# Designing a minibinder for a PemK-like protein

The target is a PemK-like protein from Veillonellaceae.

Target sequence: MIGWYCIATFPYYDNQNNRNAFKRRPMLVIGQADTSDFVTLPISKVSYRENIDIEYDIAIQIADYPRMQSRSDSYVRTHKQTITHRADITRSVVNVKEEYSDLWLEILSKVEDFQRKLTNTGLE

Starting binder: GESERERRKRMRLIRQLTFFLAYNESLLEGEEARQLSEEQKANIREMIEQIRSKIRELEEEEAAAAAAA

Here is the predicted structure of the unmutated complex.
């Protein structure tokens, strides 16, 4: 699963329509924390330009990465890593590590840079 | 004394570093580790140690803050 661009699906309560619903979360699997959990990076739109991180958000233009089948231009948020349970992944779309290796290497470079930033950060 | 905001920031940082620890450990333990050079493995091990050291530092700060409360 490492290197795969995936879709995870999460339940939520839709207050607008007063019913249970599911939220789609595109993500990139960069590691495996244990047998059931992956380390993932979110891939999403950033609605407000001021929330884009110049150093750590990597733009994913639809035209440049057609095999990702993205619904909109989006960002890989290399500074927002989290844990995703394997059961929450409902679709595996494309292996970015294999099909888009330059992008993969750029993503890993930013992840490494962010790790170094965190290890050097004190409480201020 | 330490503010609640500072304590929440420390706990968030510990969580982020714990995710990165898991990530780096998975690079060495997976099937793909066979493709890494010794230099690449050494760099990953160094990062793991830096992360563990930083987590230990933050956990000691958390323990000291809890004892002072």
């Amino acid at each position: 699963m490492i290197g795969w661009y995936c879709i995870a699906t999460f339940p939520y309560y839709d207050n607008q329509n007063n019913r249970n619903a599911f939220k789609r979360r595109p993500m990139l699997v960069i590691g495996q924390a244990d047998t059931s959990d992956f380390v993932t990076l979110p891939i999403s739109k950033v609605s407000y330009r001021e929330n884009i991180d110049i150093e750590y958000d990597i733009a994913i233009q639809i035209a440049d990465y057609p095999r990702m089948q993205s619904r909109s231009d989006s960002y890989v948020r290399t500074h927002k890593q989290t844990i995703t349970h394997r059961a929450d992944i409902t679709r595996s779309v494309v292996n970015v590590k294999e099909e888009y290796s330059d992008l993969w290497l750029e993503i890993l470079s930013k992840v490494e840079d962010f790790q170094r930033k965190l290890t050097n950060t004190g409480l201020e | 004394g330490e503010s609640e905001r500072e304590r929440r920031k420390r706990m968030r940082l510990i969580r982020q570093l714990t995710f990165f620890l898991a990530y780096n450990e998975s690079l060495l333990e997976g099937e793909e580790a066979r493709q890494l050079s010794e230099e690449q493995k050494a760099n990953i091990r160094e990062m793991i140690e830096q992360i563990r050291s930083k987590i230990r530092e933050l956990e000691e700060e958390e323990a000291a803050a809890a004892a002072a409360a």

All structures and binding effects described here are computed predictions, not laboratory measurements.

## The binder's first helix

Q: Binder Phe20 lies against target Gln81, Val111, Phe114, Gln115 and Leu118. What does the substitution Phe20 to Ala do?

A: Predicted affinity rises sharply, and this candidate becomes the working design. Ala20 touches only target Gln115, while binder Glu6, Tyr23 and Ser26 gain contacts with target Glu124, Gln115 and Gly31, respectively. The ring probably crowded this spot, and a methyl group lets the helix settle.

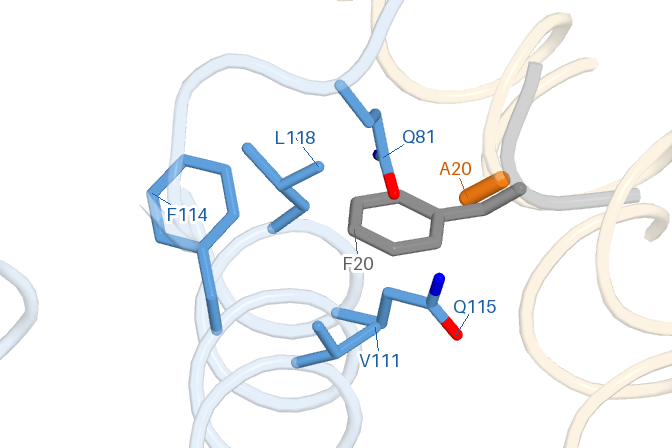
Phe20 to Ala beside target Gln81, Val111, Phe114, Gln115 and Leu118, with the old side chain gray, the new one orange and target residues blue. These views use one predicted model apiece and draw its polar contacts as dashes; some don't hold up in repeat predictions, and the text doesn't count them.

Q: Binder Leu17 rests on target Leu118. How does Leu17 to Phe fare?

A: The candidate is expected to be a much weaker binder and cannot be placed reliably on the target. Both side chains are hydrophobic, so the likely problem is the ring's size and rigid shape.

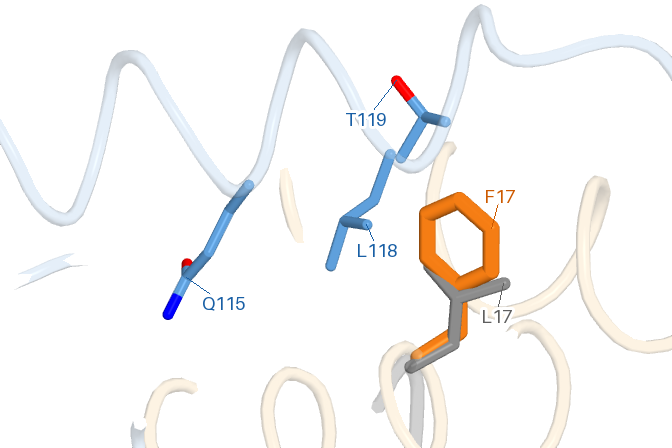
Leu17 to Phe, overlaid on the earlier pose, near target Gln115, Leu118 and Thr119.

Q: Binder Tyr23 covers target Ile30, Val39, Val111 and Gln115. What follows from Tyr23 to Gln?

A: Predicted affinity falls steeply, and no dependable complex emerges. This patch is mostly nonpolar, so a buried amide would probably give up water without finding enough hydrogen-bond partners.

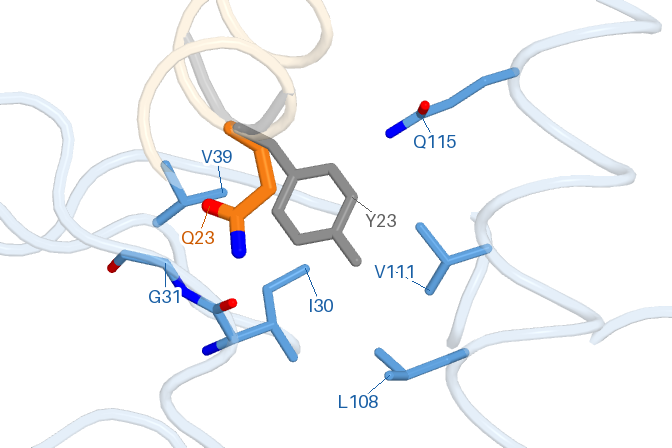
Tyr23 to Gln, overlaid on the earlier pose, near target Ile30, Val39, Val111 and Gln115.

Q: Binder Lys9 only grazes target Leu123 and Glu124. Does Lys9 to Met matter?

A: Predicted binding is about the same, so Lys9 stays. Met9 merely brushes target Leu123, and binder Glu6 loses touch with target Glu124. The position seems too peripheral for added hydrophobicity to count.

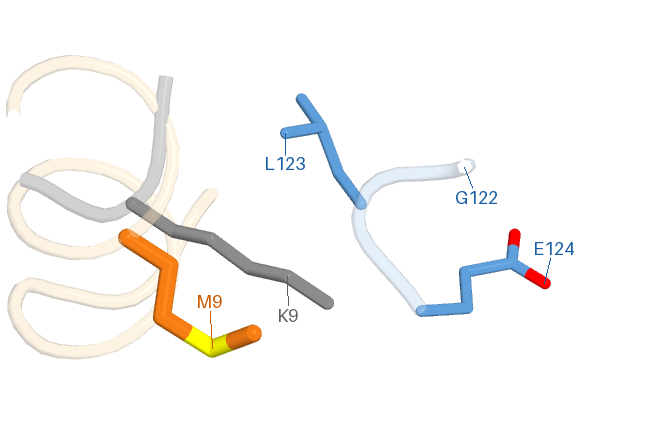
Lys9 to Met beside target Gly122, Leu123 and Glu124.

Q: Binder Asn24 forms a hydrogen bond with target Gln115. What about Asn24 to Tyr?

A: The candidate is predicted to bind far worse, with its position on the target uncertain. Tyrosine is likely too long to reproduce the amide's hydrogen bond and may crowd the target's helix.

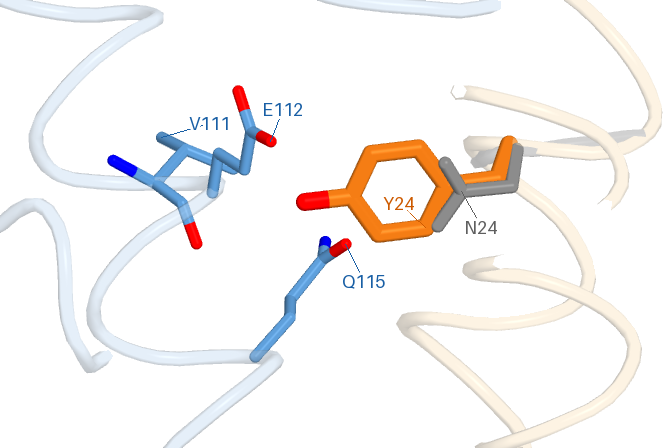
Asn24 to Tyr, overlaid on the earlier pose, near target Val111, Glu112 and Gln115.

## The target's tail and the surrounding contacts

Q: Binder Glu61, in the third helix, lightly touches target Leu123. What comes of Glu61 to Val?

A: Predicted affinity holds steady, and the substitution is not kept. Val61 sits against target Leu123, but binder Arg10 loses its contact with that residue, so the two effects may cancel.

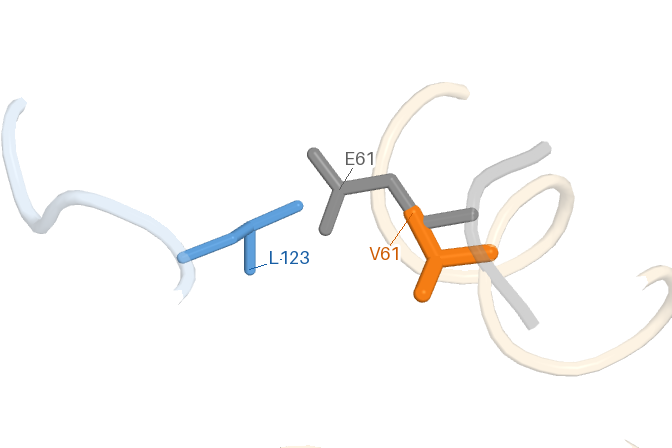
Glu61 to Val beside target Leu123.

Q: Binder Glu6 touches target Glu124, and binder Tyr23 covers target Ile30, Val39, Val111 and Gln115. What happens with Glu6 to His plus Tyr23 to Ala?

A: The pair is about level by the score and is not adopted. His6 meets target Leu123, and Ala23 retains target Ile30 and Val39. Binder Lys9 gains contacts with target Gly122 and Leu123, and binder Ala22 with target Ala33, while binder Gln16 and Ser26 lose some packing. Position 23 may tolerate a small nonpolar group better than glutamine, though His6 could be masking a loss.

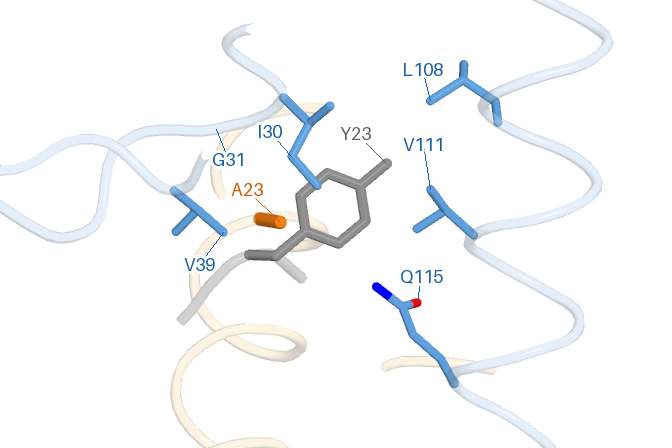
Tyr23 to Ala near target Ile30, Val39, Val111 and Gln115.

Q: Binder Lys54, in the third helix, leans on target Thr119 and hydrogen-bonds to the backbone of target Thr121. How does Lys54 to Tyr do?

A: It is expected to hurt badly, and the modelled complex becomes unreliable. A stiff ring probably cannot mimic lysine, whose flexible chain lies along one residue while its amino tip reaches another.

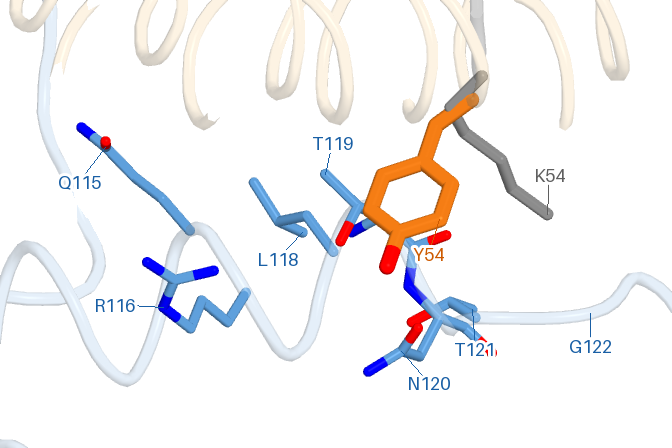
Lys54 to Tyr, overlaid on the earlier pose, near target Leu118, Thr119 and Thr121.

Q: Binder Glu32, in the second helix, forms a salt bridge with target Lys97, and binder Glu61 skims target Leu123. What is the effect of Glu32 to Tyr with Glu61 to Trp?

A: Predicted affinity falls. Tyr32 touches target Ile2 and Lys97, and Trp61 touches target Leu123. The salt bridge is gone, as are binder Glu6's contact with target Glu124 and binder Gln16's backbone hydrogen bond to target Gln81. Aromatic packing may not repay these losses, but neither substitution can be blamed alone.

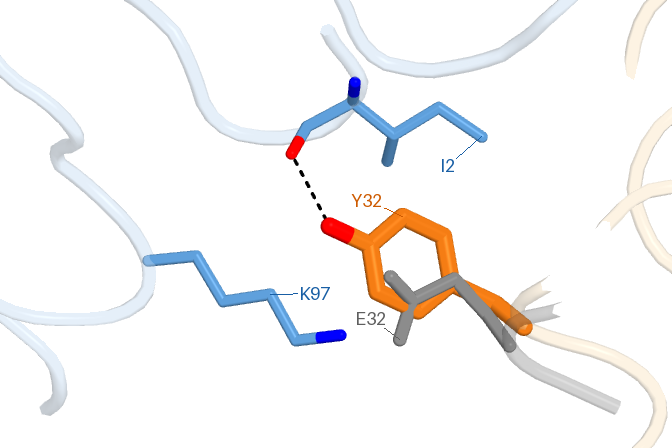
Glu32 to Tyr beside target Ile2 and Lys97.

## The region around target Gln81

Q: Binder Phe19, in the first helix, lies across target Gln81, Thr82 and Ile83. What does Phe19 to Gln bring?

A: A much weaker binder is expected, with no trustworthy placement. A polar amide is probably a poor replacement for a hydrophobic ring against this stretch of the target.

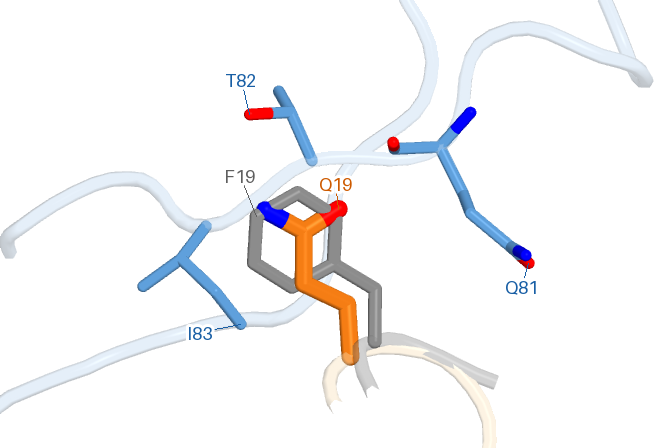
Phe19 to Gln, overlaid on the earlier pose, near target Gln81, Thr82 and Ile83.

Q: Binder Arg10 contacts target Leu123, and binder Ala20 contacts target Gln115. How do Arg10 to Ala and Ala20 to Val fare together?

A: The candidate is far inferior by the score, and its docking is uncertain. Branched valine may bring back crowding at position 20. Arg10's contact disappeared without net cost under Glu61 to Val, which casts suspicion on Val20 but does not isolate it.

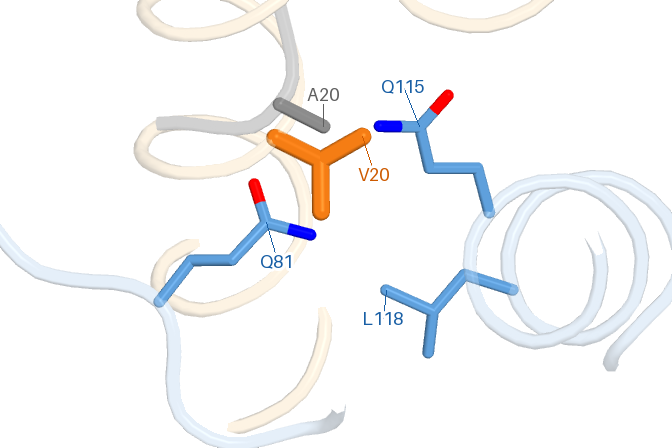
Ala20 to Val near target Gln81, Gln115 and Leu118.

Q: Binder Phe19 meets target Gln81, Thr82 and Ile83, while binder Ser26 touches target Gly31 and Gln32, hydrogen-bonding to the latter's backbone. What about Phe19 to Trp with Ser26 to Thr?

A: The candidate is predicted to bind worse. Trp19 keeps the same neighbours, and its backbone hydrogen-bonds to target Gln81. Thr26 keeps its hydrogen bond but loses target Gly31, and binder Glu6 leaves target Glu124. Extra bulk at either position may disturb the fit.

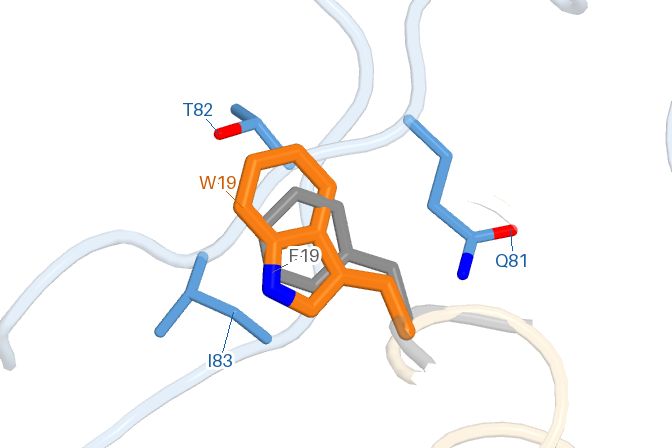
Phe19 to Trp beside target Gln81, Thr82 and Ile83.

## The target's helix and neighbouring strands

Q: In the binder's third helix, Asn43 has no consistent target contact, and Met47 rests on target Gln115 and Arg116. What results from Asn43 to Arg plus Met47 to Phe?

A: Predicted affinity rises, making this the working design. Phe47 extends the contact to target Thr119, while Arg43 finds no stable partner. Binder Gln16 gains a hydrogen bond to the backbone of target Gln81, and binder Ser26 loses its bond to target Gln32. The ring's broader coverage is a plausible cause, but the substitutions are not tested separately.

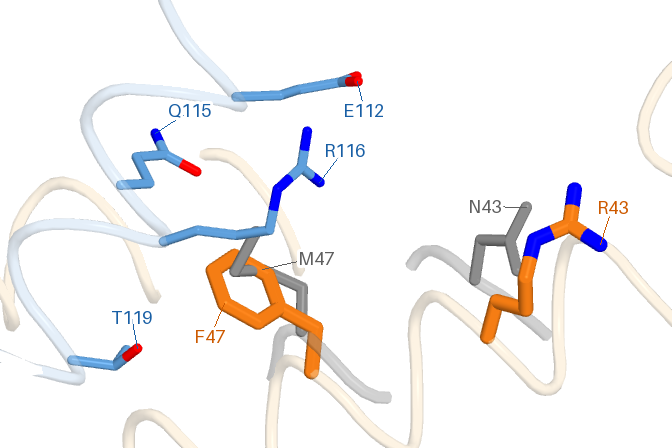
Met47 to Phe and Asn43 to Arg near target Glu112, Gln115, Arg116 and Thr119.

Q: Binder Phe19 contacts target Gln81, Thr82 and Ile83, and binder Phe47 spans target Gln115, Arg116 and Thr119. What do Phe19 to Tyr and Phe47 to Ala do together?

A: They are expected to hurt greatly. Tyr19 keeps the same neighbours, but Ala47 has no lasting contact. Binder Ile51 picks up target Thr119, and binder Tyr23 loses target Val39. Lost coverage at position 47 is a likely cause, though the new hydroxyl may also cost something.

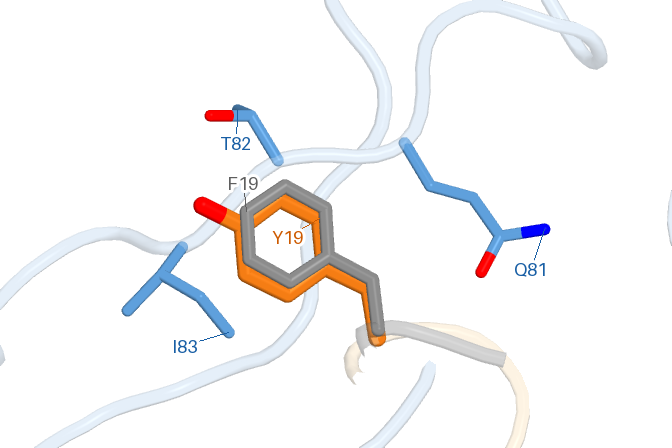
Phe19 to Tyr beside target Gln81, Thr82 and Ile83.

Q: Binder Tyr23 now lies against target Ile30, Val39 and Leu108. Does Tyr23 to Phe change anything?

A: Predicted binding is essentially unchanged, and Tyr23 remains. Phe23 keeps those contacts and adds target Val111, suggesting that the hydroxyl contributes little in this nonpolar patch.

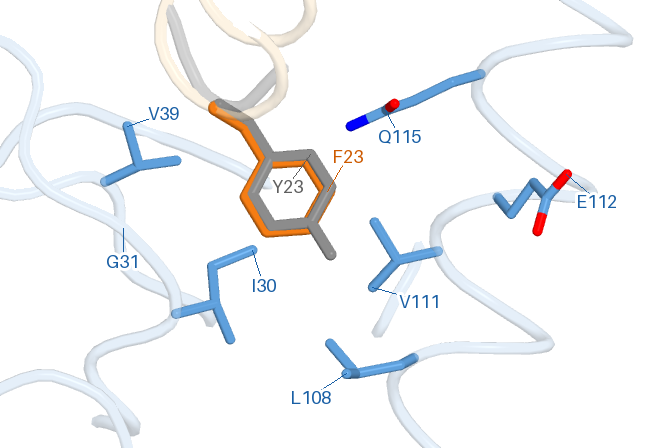
Tyr23 to Phe beside target Ile30, Val39, Leu108 and Val111.

Q: With binder Phe19 resting on target Gln81, Thr82 and Ile83, how does Phe19 to Lys fare?

A: Predicted affinity drops heavily, and no convincing complex forms. Burying a charge here is probably costly, and the nearby target Lys80 may repel it.

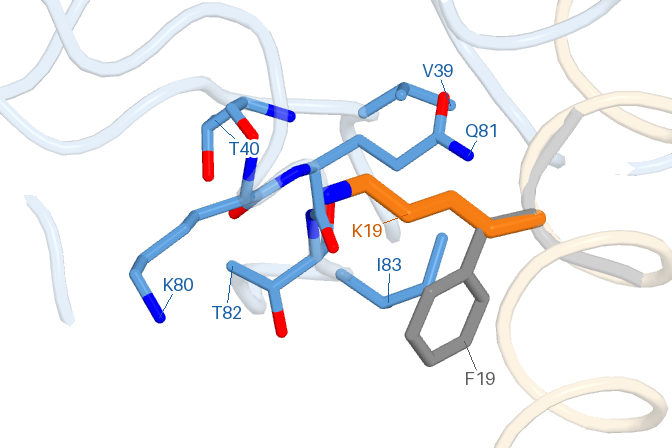
Phe19 to Lys, overlaid on the earlier pose, near target Val39, Lys80, Gln81, Thr82 and Ile83.

Q: Binder Phe19 still covers target Gln81, Thr82 and Ile83. What about Phe19 to Ile?

A: The candidate is expected to be a stronger binder and becomes the working design. Ile19 keeps these contacts and also reaches target Val39. A compact, branched hydrophobic group seems to fit better than a flat ring.

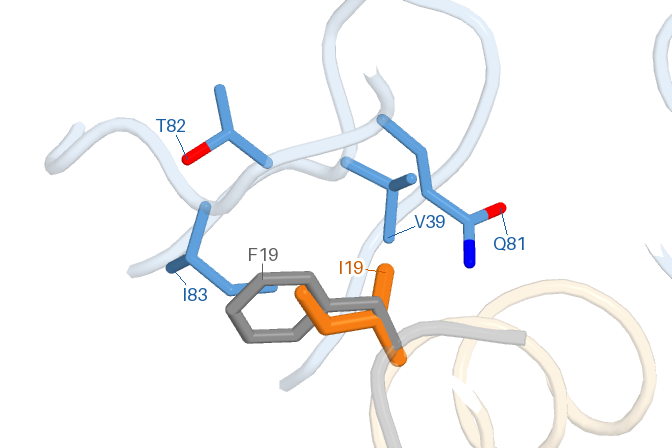
Phe19 to Ile beside target Val39, Gln81, Thr82 and Ile83.

## What the target wants from a binder

The best design carries Phe19 to Ile, Phe20 to Ala, Asn43 to Arg and Met47 to Phe. It is predicted to bind far better than the starting binder, with a confidently modelled interface.

Final binder: GESERERRKRMRLIRQLTIALAYNESLLEGEEARQLSEEQKARIREFIEQIRSKIRELEEEEAAAAAAA

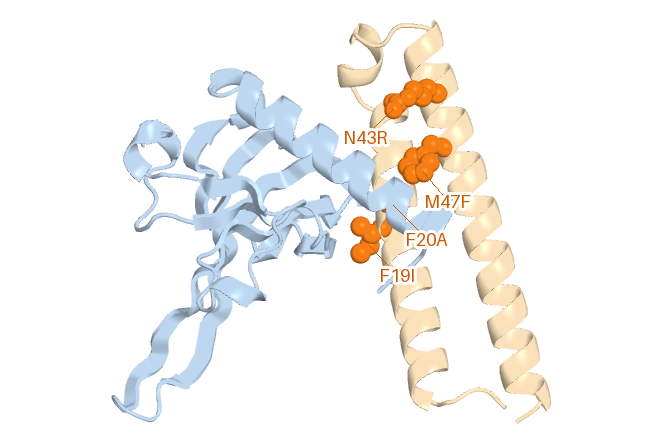
The whole final complex, with the target pale blue, the binder pale orange and side chains that differ from the start as orange spheres.

Along the binder's first helix, the predictions favor well-fitted nonpolar side chains: Leu17 against target Leu118, Ile19 against target Val39 and Gln81 through Ile83, and small Ala20 against target Gln115. At binder position 23, tyrosine and phenylalanine suit the patch around target Ile30 about equally. On the third helix, the predictions support Phe47 across target Gln115, Arg116 and Thr119.

They also favor keeping binder Asn24 for its hydrogen bond to target Gln115, binder Lys54 against target Thr119 and, less certainly, binder Glu32 paired with target Lys97. Binder Gln16 hydrogen-bonds to target Gln81 but is never varied. Binder Arg43 forms a salt bridge with target Glu112 in the final model, yet sits near the like-charged target Arg116, so its own value is unclear.

The predictions argue against aromatic rings at binder positions 17, 20, 24 and 54, glutamine at 19 or 23, and lysine at 19. Added hydrophobicity near target Leu123 brings no predicted gain.